# A phenylalanine between charges: designing a binder for ClpS

A phenylalanine on one helix of this target makes an interesting neighbor for a binder. Greasy residues lie close to it, but so do acids and bases, so a binder here has to satisfy oil and charge within a small area. The target is ATP-dependent Clp protease adapter protein ClpS, which helps deliver certain proteins to a bacterial protease.

Target sequence: MTEHGFADVADPVVAPAKEKQKKRENKKQPRYNVILWDDDDHSYDYVIGMMRKLFGHTIDRGFVIARQVDSQGKAICLTTTMEHAELKRDQIHAFGKDRHIDRCKGSMKATIEPAPGE

The binder is a 70-residue minibinder, built largely from helices.

Starting binder sequence: SVEELREILEALKEQAEKEPEFQEEFEKLIKEIEDVLENVDDEDEARKRFNKKLKEHFNLLEEVEKAAAQ

Structure prediction before any mutation:
Amino acid sequence: MTEHGFADVADPVVAPAKEKQKKRENKKQPRYNVILWDDDDHSYDYVIGMMRKLFGHTIDRGFVIARQVDSQGKAICLTTTMEHAELKRDQIHAFGKDRHIDRCKGSMKATIEPAPGE
Amino acid sequence: SVEELREILEALKEQAEKEPEFQEEFEKLIKEIEDVLENVDDEDEARKRFNKKLKEHFNLLEEVEKAAAQ
Repeated sequence: MTEHGFADVADPVVAPAKEKQKKRENKKQPRYNVILWDDDDHSYDYVIGMMRKLFGHTIDRGFVIARQVDSQGKAICLTTTMEHAELKRDQIHAFGKDRHIDRCKGSMKATIEPAPGE
Repeated sequence: SVEELREILEALKEQAEKEPEFQEEFEKLIKEIEDVLENVDDEDEARKRFNKKLKEHFNLLEEVEKAAAQ
């Protein structure tokens, strides 16, 4: 009856980027993902820079996010409380055009969604 | 612009110091990006080549990390 049928090909347990989550918030709130959506007018360096400036992500973390946006159409930037996620979504929308690429016309799009229960 | 790309380059240098296991790969990337920024005058082409080098580098690191995790 006991099944140890896990393939040792690990389903990647998402490394907890949440280690940077504020400790002062001990509430059992629903968590929200900040979703960044693909856009033809923004390049990897734009996304990497935005992730650094708005979320404090490292360059490699920003690249992973940019690659997911490019390959999957969207990526999660942060998992946090609803109000914090709304702030970050709004910050992405206000970030502005890629000020170093003239063909870029505006900010990328972001949404929030409930995260799977943790 | 080239200045924003240089900001990312400087952050790559800082990250390379934090991850000595991959420092040789980061230094190679850094040198390749410096070559792009010094030799490519067209900003759009420089950004295109910059982003290509980033993709190649981080794809390589991902494969190394997967091998190390196995």

The phenylalanine is F63. Around it on the target are nonpolar I48, I59 and V64, acidic D45 and D60, and basic R52, R61 and R67. Structures and binding changes alike come from a prediction model's view of the interface; nothing here was measured at the bench. For the starting design, the model settles on no reliable placement against the target, so its contacts can't be read. Each mutant below is compared with the baseline, the best design so far.

## E3D

This replacement sits in the binder's helix 1 and shortens an acidic side chain without changing its charge. Predicted binding is unchanged, and the baseline stays as it was. In the mutant, D3 makes no lasting contact with the target, which fits a neutral result.

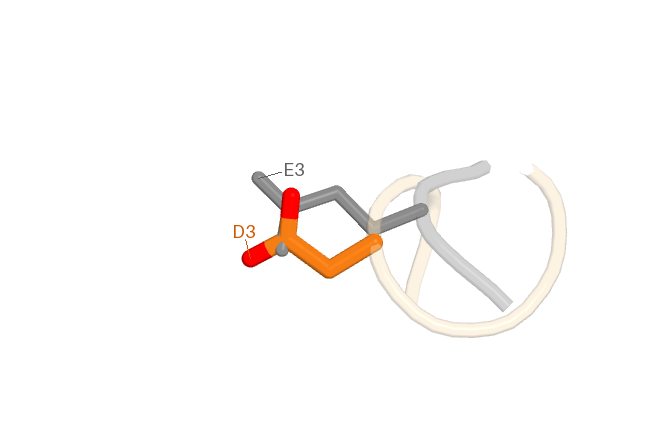
Close-up of E3D, with the old side chain in gray and the new one in orange; no target residue is near enough to be drawn. Each close-up shows one of several predicted models, with close polar atoms joined by dashes; the discussion ignores those that don't recur across predictions.

## L5Y, A11I, D44Y and F50Y

Two of these replacements are in helix 1 (L5Y, A11I) and two in helix 3 (D44Y, F50Y). Computed binding goes down, and the mutant is set aside. Neither it nor the baseline has a dependable placement, so there are no contacts to explain the drop, and the four changes can't be told apart.

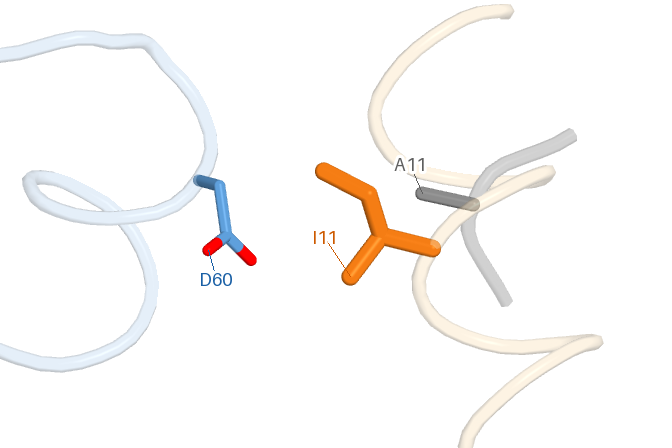
Close-up of A11I, with target residue D60 drawn.

## L54M

In helix 3, leucine gives way to methionine, another nonpolar side chain of similar size. The swap is predicted to be neutral, and the baseline is kept. Again the placement is too uncertain to read contacts, though the close chemical match may be why little changes.

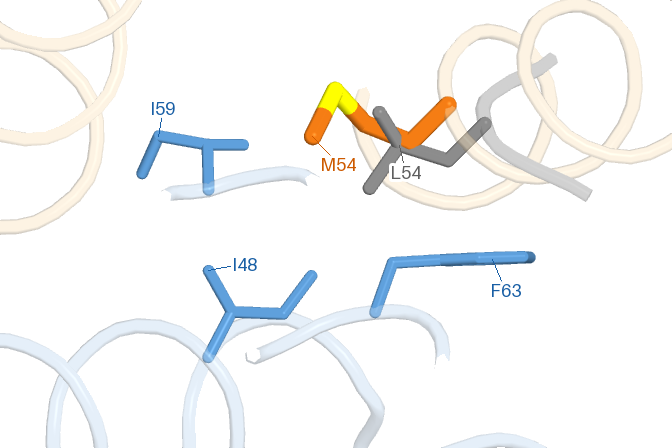
Close-up of L54M, with target residues I48, I59 and F63 drawn.

## F58A

Here a large aromatic side chain in helix 3 is cut back to a single methyl group. Predicted binding is greatly improved, and this mutant becomes the new baseline. A58 now rests against the target's F63. Since this is the only change, the gain belongs to it; the likely reason is size, with alanine leaving room for the two surfaces to approach.

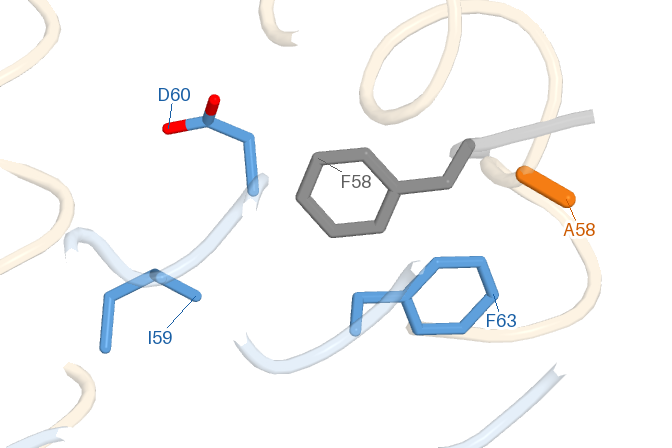
Close-up of F58A, with target residues I59, D60 and F63 drawn.

## N51H and K55S

Both replacements are in helix 3, facing the target's Y44 and D45. Computed binding goes down, so the baseline remains. Before the change, the side chain of N51 hydrogen-bonds to both the backbone and the side chain of D45 and touches Y44, while K55 lies along Y44. H51 keeps only the Y44 contact, and S55 has little more than a faint touch on F63. Elsewhere, the binder's E62 loses R67, and its E4 comes near D45, acid beside acid. Losing the hydrogen bonds to D45 probably matters, but the pair was tested together.

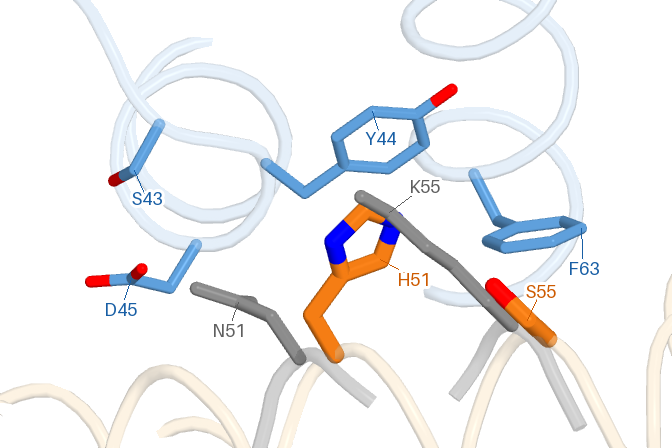
Close-up of N51H and K55S, with target residues S43, Y44, D45 and F63 drawn.

## E43R, A58R, V64T and E65R

This mutant changes four helix 3 positions, three of them to arginine. The set is predicted to be strongly deleterious, and the baseline stands. In the baseline, E43 hydrogen-bonds to the target's H100, A58 meets F63, and V64 lies against D60. E65 pairs with R61 through its charge, and its backbone hydrogen-bonds to D60. The mutant has no trustworthy placement, so none of this can be traced afterward. One likely problem is that E65R sets a positive charge where R61 had an acidic partner.

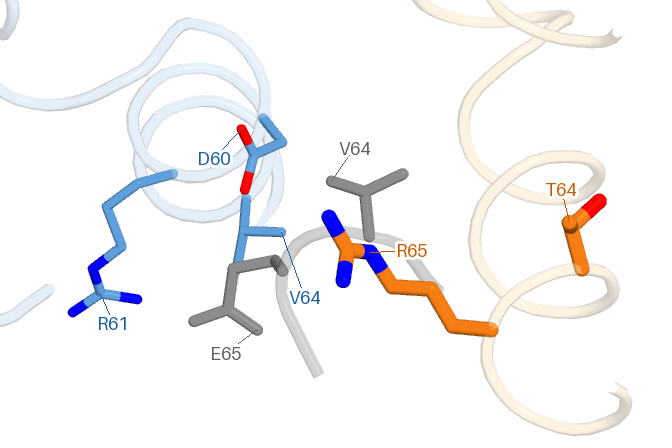
Close-up of E65R and V64T, with target residues D60, R61 and V64 drawn.

## E3D and Q15L

E3D returns, joined by a second helix 1 replacement that trades polar glutamine for greasy leucine. Predicted binding is improved, and both changes enter the baseline. Residue 3 touches nothing steadily before or after, and E3D alone was neutral in the starting design, so Q15L is the likelier source of the gain. Q15 hydrogen-bonds to the target's D60; L15 lies against D60 instead, while the binder's L61 lets go of it. Why that trade should pay is not evident from the contacts.

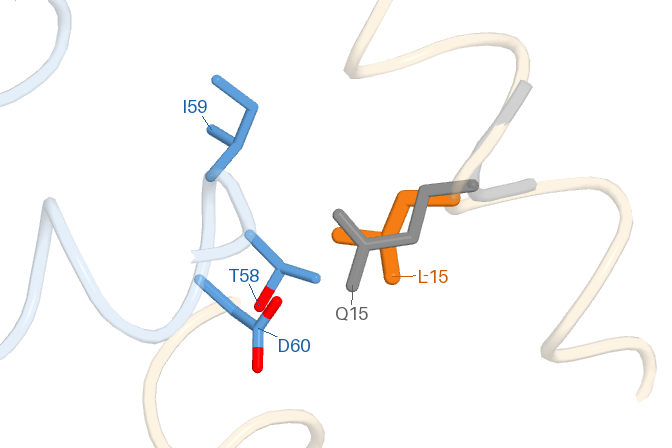
Close-up of Q15L, with target residues T58, I59 and D60 drawn.

## E4S and L54W

E4S removes a charge from helix 1, and L54W puts a broad aromatic into helix 3. Computed binding goes down, and neither is kept. E4 forms a salt bridge with the target's K53, which S4 can't replace. W54 does reach further than L54, adding Y44, I48 and I59 to the F63 contact. Yet I8 of the binder loses I48 and I59, perhaps crowded out by the tryptophan's bulk. R47 newly meets D45, and H100 exchanges a hydrogen bond from D44 for one with the backbone of S1.

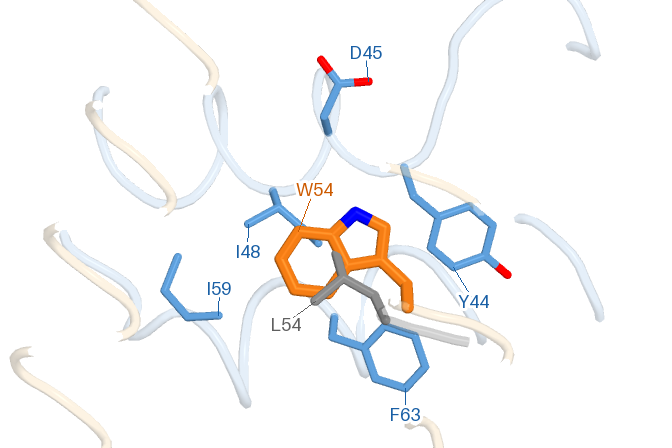
Close-up of L54W, with target residues Y44, D45, I48, I59 and F63 drawn.

## L5V, N51T, L54I and A58M

One helix 1 residue and three in helix 3 change, mostly among nonpolar types. Predicted binding is sharply reduced, and the baseline holds. V5 still touches D45 and I54 still touches F63, while M58 keeps F63 and adds R67. T51 retains Y44 but loses both hydrogen bonds to D45, the clearest deficit. The backbone of E65 also drops its bond to D60, and A11 loses R52. New contacts from E4, L12 and L15 don't make up for this in the prediction, and the four effects can't be separated.

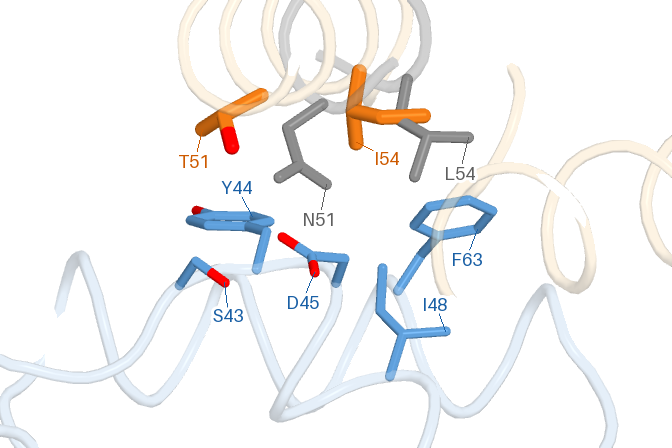
Close-up of N51T and L54I, with target residues S43, Y44, D45, I48 and F63 drawn.

## I8L, A11D, E19M and V64A

I8L and A11D are in helix 1, E19M is in a loop, and V64A is in helix 3. Together they are predicted to be beneficial, and all four join the baseline. L8 keeps I48 but gives up D45 and I59, A64 still meets D60, and M19 touches nothing steadily. D11 is the notable arrival: it forms a salt bridge with the target's R52, and E7 now does so too. Opposite charges meeting at R52 may account for the gain, though the set doesn't isolate it.

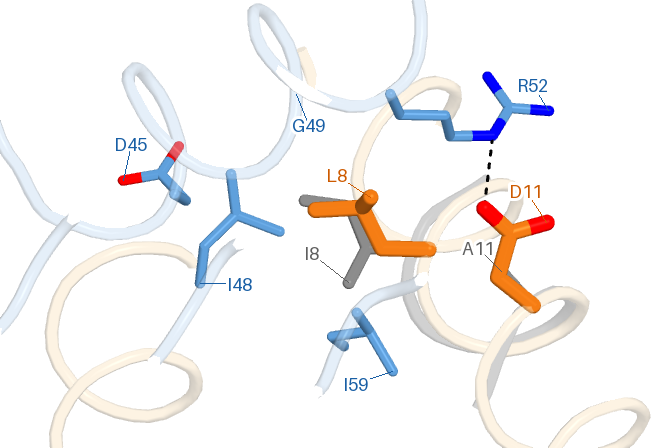
Close-up of I8L and A11D, with target residues D45, I48, G49, R52 and I59 drawn.

## D44A and K52E

Both replacements alter charge in helix 3, one removing it and one reversing it. Predicted binding is unchanged, and the baseline is not updated. Neither position has a steady target contact before or after, so a neutral result is unsurprising.

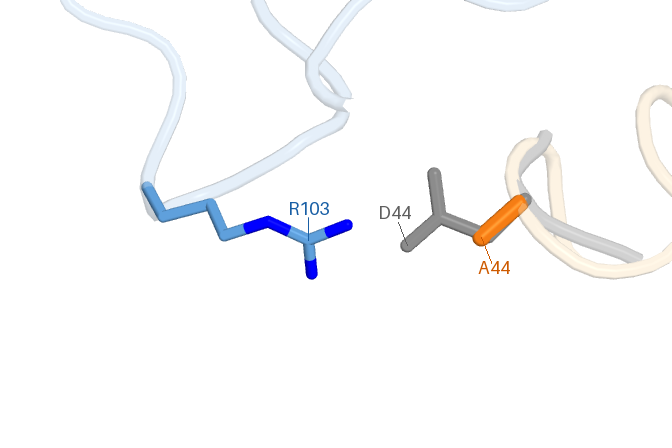
Close-up of D44A, with target residue R103 drawn.

## D11E, R47N, A58F and L61V

D11E keeps an acid in helix 1; the other three are in helix 3, where A58F restores the starting phenylalanine. Computed binding falls steeply, and the baseline survives. In it, R47 forms a salt bridge with the target's D45 and hydrogen-bonds to S43, D11 pairs with R52, A58 meets F63, and L61 touches D60 and F63. The mutant's placement is unreliable. Neutral asparagine cannot replace arginine's charge opposite D45, which may be part of the cause.

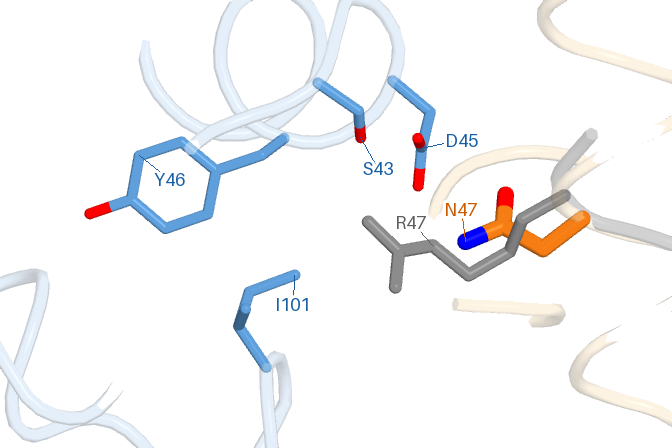
Close-up of R47N, with target residues S43, D45, Y46 and I101 drawn.

## S1N, L12Y, K55N and A58E

These changes span the loop at the start of the chain (S1N), helix 1 (L12Y) and helix 3 (K55N, A58E). The mutant is predicted to be strongly deleterious and is dropped. S1 had no steady contact to lose, but L12 lies against the target's I59, K55 against Y44 and A58 against F63. With no clear placement for the mutant, their fate is unknown. A charged glutamate facing nonpolar F63 is a plausible handicap.

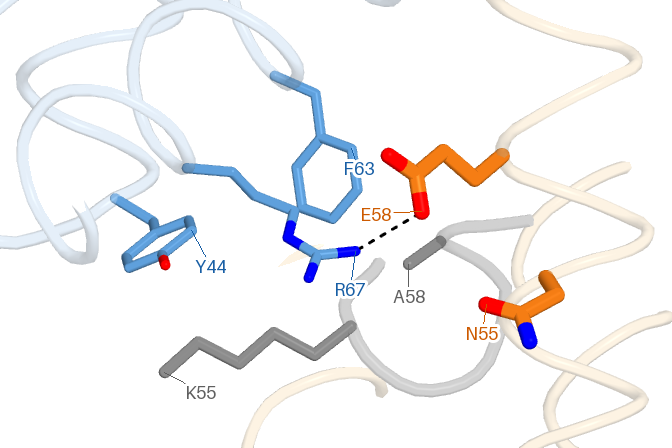
Close-up of A58E and K55N, with target residues Y44, F63 and R67 drawn.

## L12T, E43Q, L61N and A68N

All four replacements bring in neutral polar side chains, L12T in helix 1 and the rest in helix 3. Predicted binding is much reduced, and the baseline continues. There, L12 covers I59 and L61 touches D60 and F63, while E43 and A68 only graze H100 and D60. The mutant can't be placed with confidence. Polar groups are a poor match for the greasy surfaces that the two leucines cover, which may explain much of the loss.

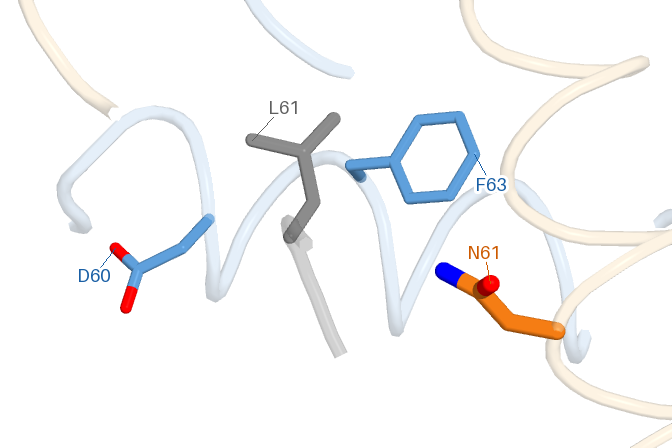
Close-up of L61N, with target residues D60 and F63 drawn.

## L8I, D11A, A58F and A64V

L8I and D11A reverse earlier replacements in helix 1, as A58F and A64V do in helix 3. Computed binding drops by a large margin, and none is kept. The binder shifts on the target. I8 gains D45, I59 and F63, but A11 loses the salt bridge with R52 and touches I59 instead. F58 has only a slight contact with R67, and the binder's V64 only a slight one with the target's V64. N51 now hydrogen-bonds to the backbone of Y44 and moves off D45, as does F50. The bulk of F58 may be what forces the shift.

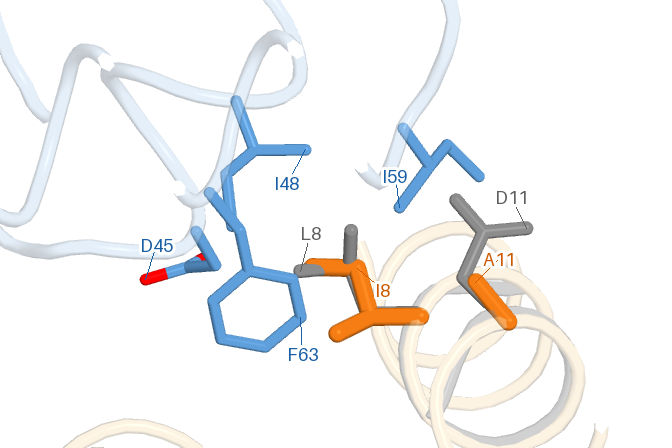
Close-up of L8I and D11A, with target residues D45, I48, I59 and F63 drawn.

## E4S, D44A, N59T and A67K

E4S is in helix 1 and the other three are in helix 3. Predicted binding is improved, and the mutant becomes the baseline. The contacts offer no reason: E4 gives up its salt bridge with K53, L61 loses D60, and the other three positions touch nothing steadily before or after. What they do show is that the K53 pairing can be spared.

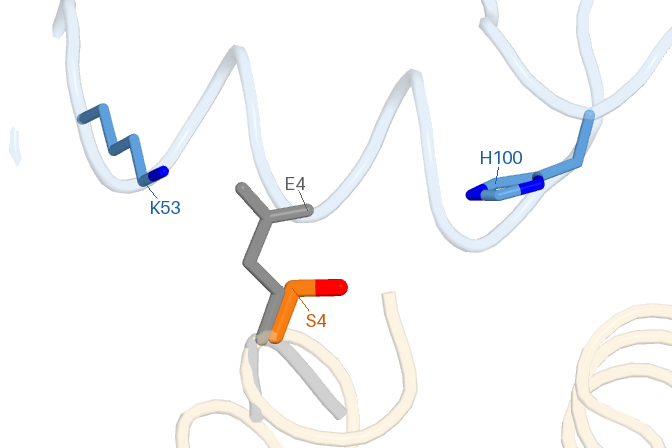
Close-up of E4S, with target residues K53 and H100 drawn.

## E7G, R47Q, K55L and A64K

E7G is in helix 1, and the remaining replacements are in helix 3. Computed binding goes down heavily, leaving the baseline in place. In that baseline, E7 pairs with R52, R47 pairs with both D45 and D98, K55 lies along Y44, and A64 meets D60. The mutant has no dependable placement. E7G and R47Q both remove charges that had opposite partners on the target, a likely contributor.

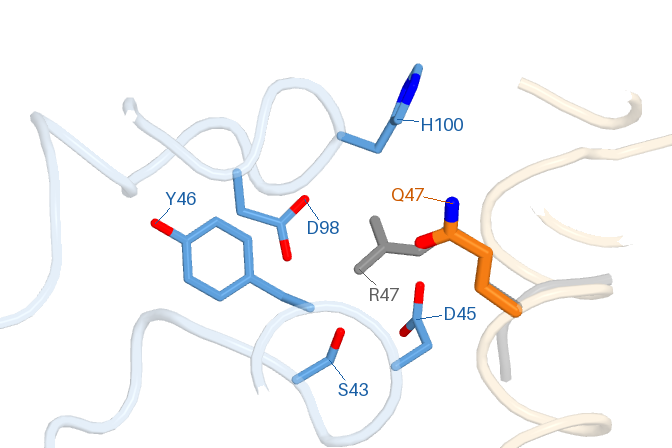
Close-up of R47Q, with target residues S43, D45, Y46, D98 and H100 drawn.

The overall best is therefore the mutant that added E4S, D44A, N59T and A67K. Its predicted binding is far better than the starting design's, and its modelled placement is confident.

Final binder sequence: SVDSLRELLEDLKELAEKMPEFQEEFEKLIKEIEDVLENVDDEAEARKRFNKKLKEHATLLEEAEKKAAQ

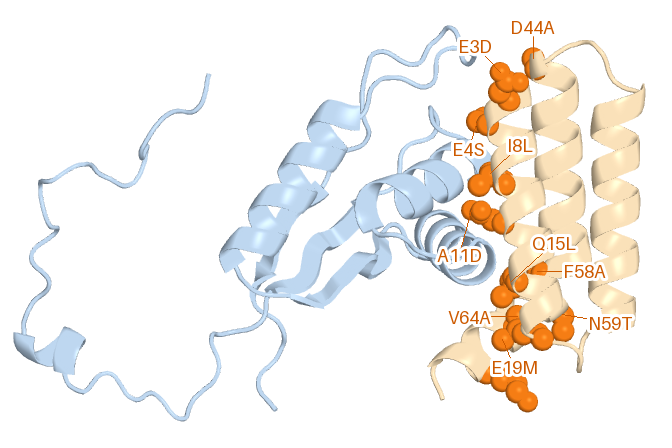
The whole final complex, with the target in pale blue, the binder in pale orange and the side chains that differ from the start as orange spheres.

## What this target wants from a binder

The predictions favor a small residue at binder position 58, beside F63. This is the best-supported lesson, because F58A was tested alone; methionine, phenylalanine, arginine and glutamate there all appear in groups that fared far worse. Around it, they favor nonpolar side chains: leucines at 12, 54 and 61 cover I59 and F63, and L8 reaches I48. Extra reach is no guarantee, as L54W suggests.

Charge should be matched to its partner. The favored design sets R47 against D45 and D98, E7 and D11 against R52, E62 against R67, and E65 against R61. N51 holds D45 through hydrogen bonds, and both mutants that lost them scored worse. K55 lies along Y44, and serine, asparagine and leucine there all came in losing groups.

At position 64, beside D60, alanine is favored, while threonine, valine and lysine appear in losing sets. Most of these lessons come from changes made together, so they are leads rather than proofs. The things to avoid are bulk at 58, polar replacements for the buried-side leucines, and lost or reversed charges where a partner waits. Positions without steady contacts, such as 3 and 44, look freer to vary.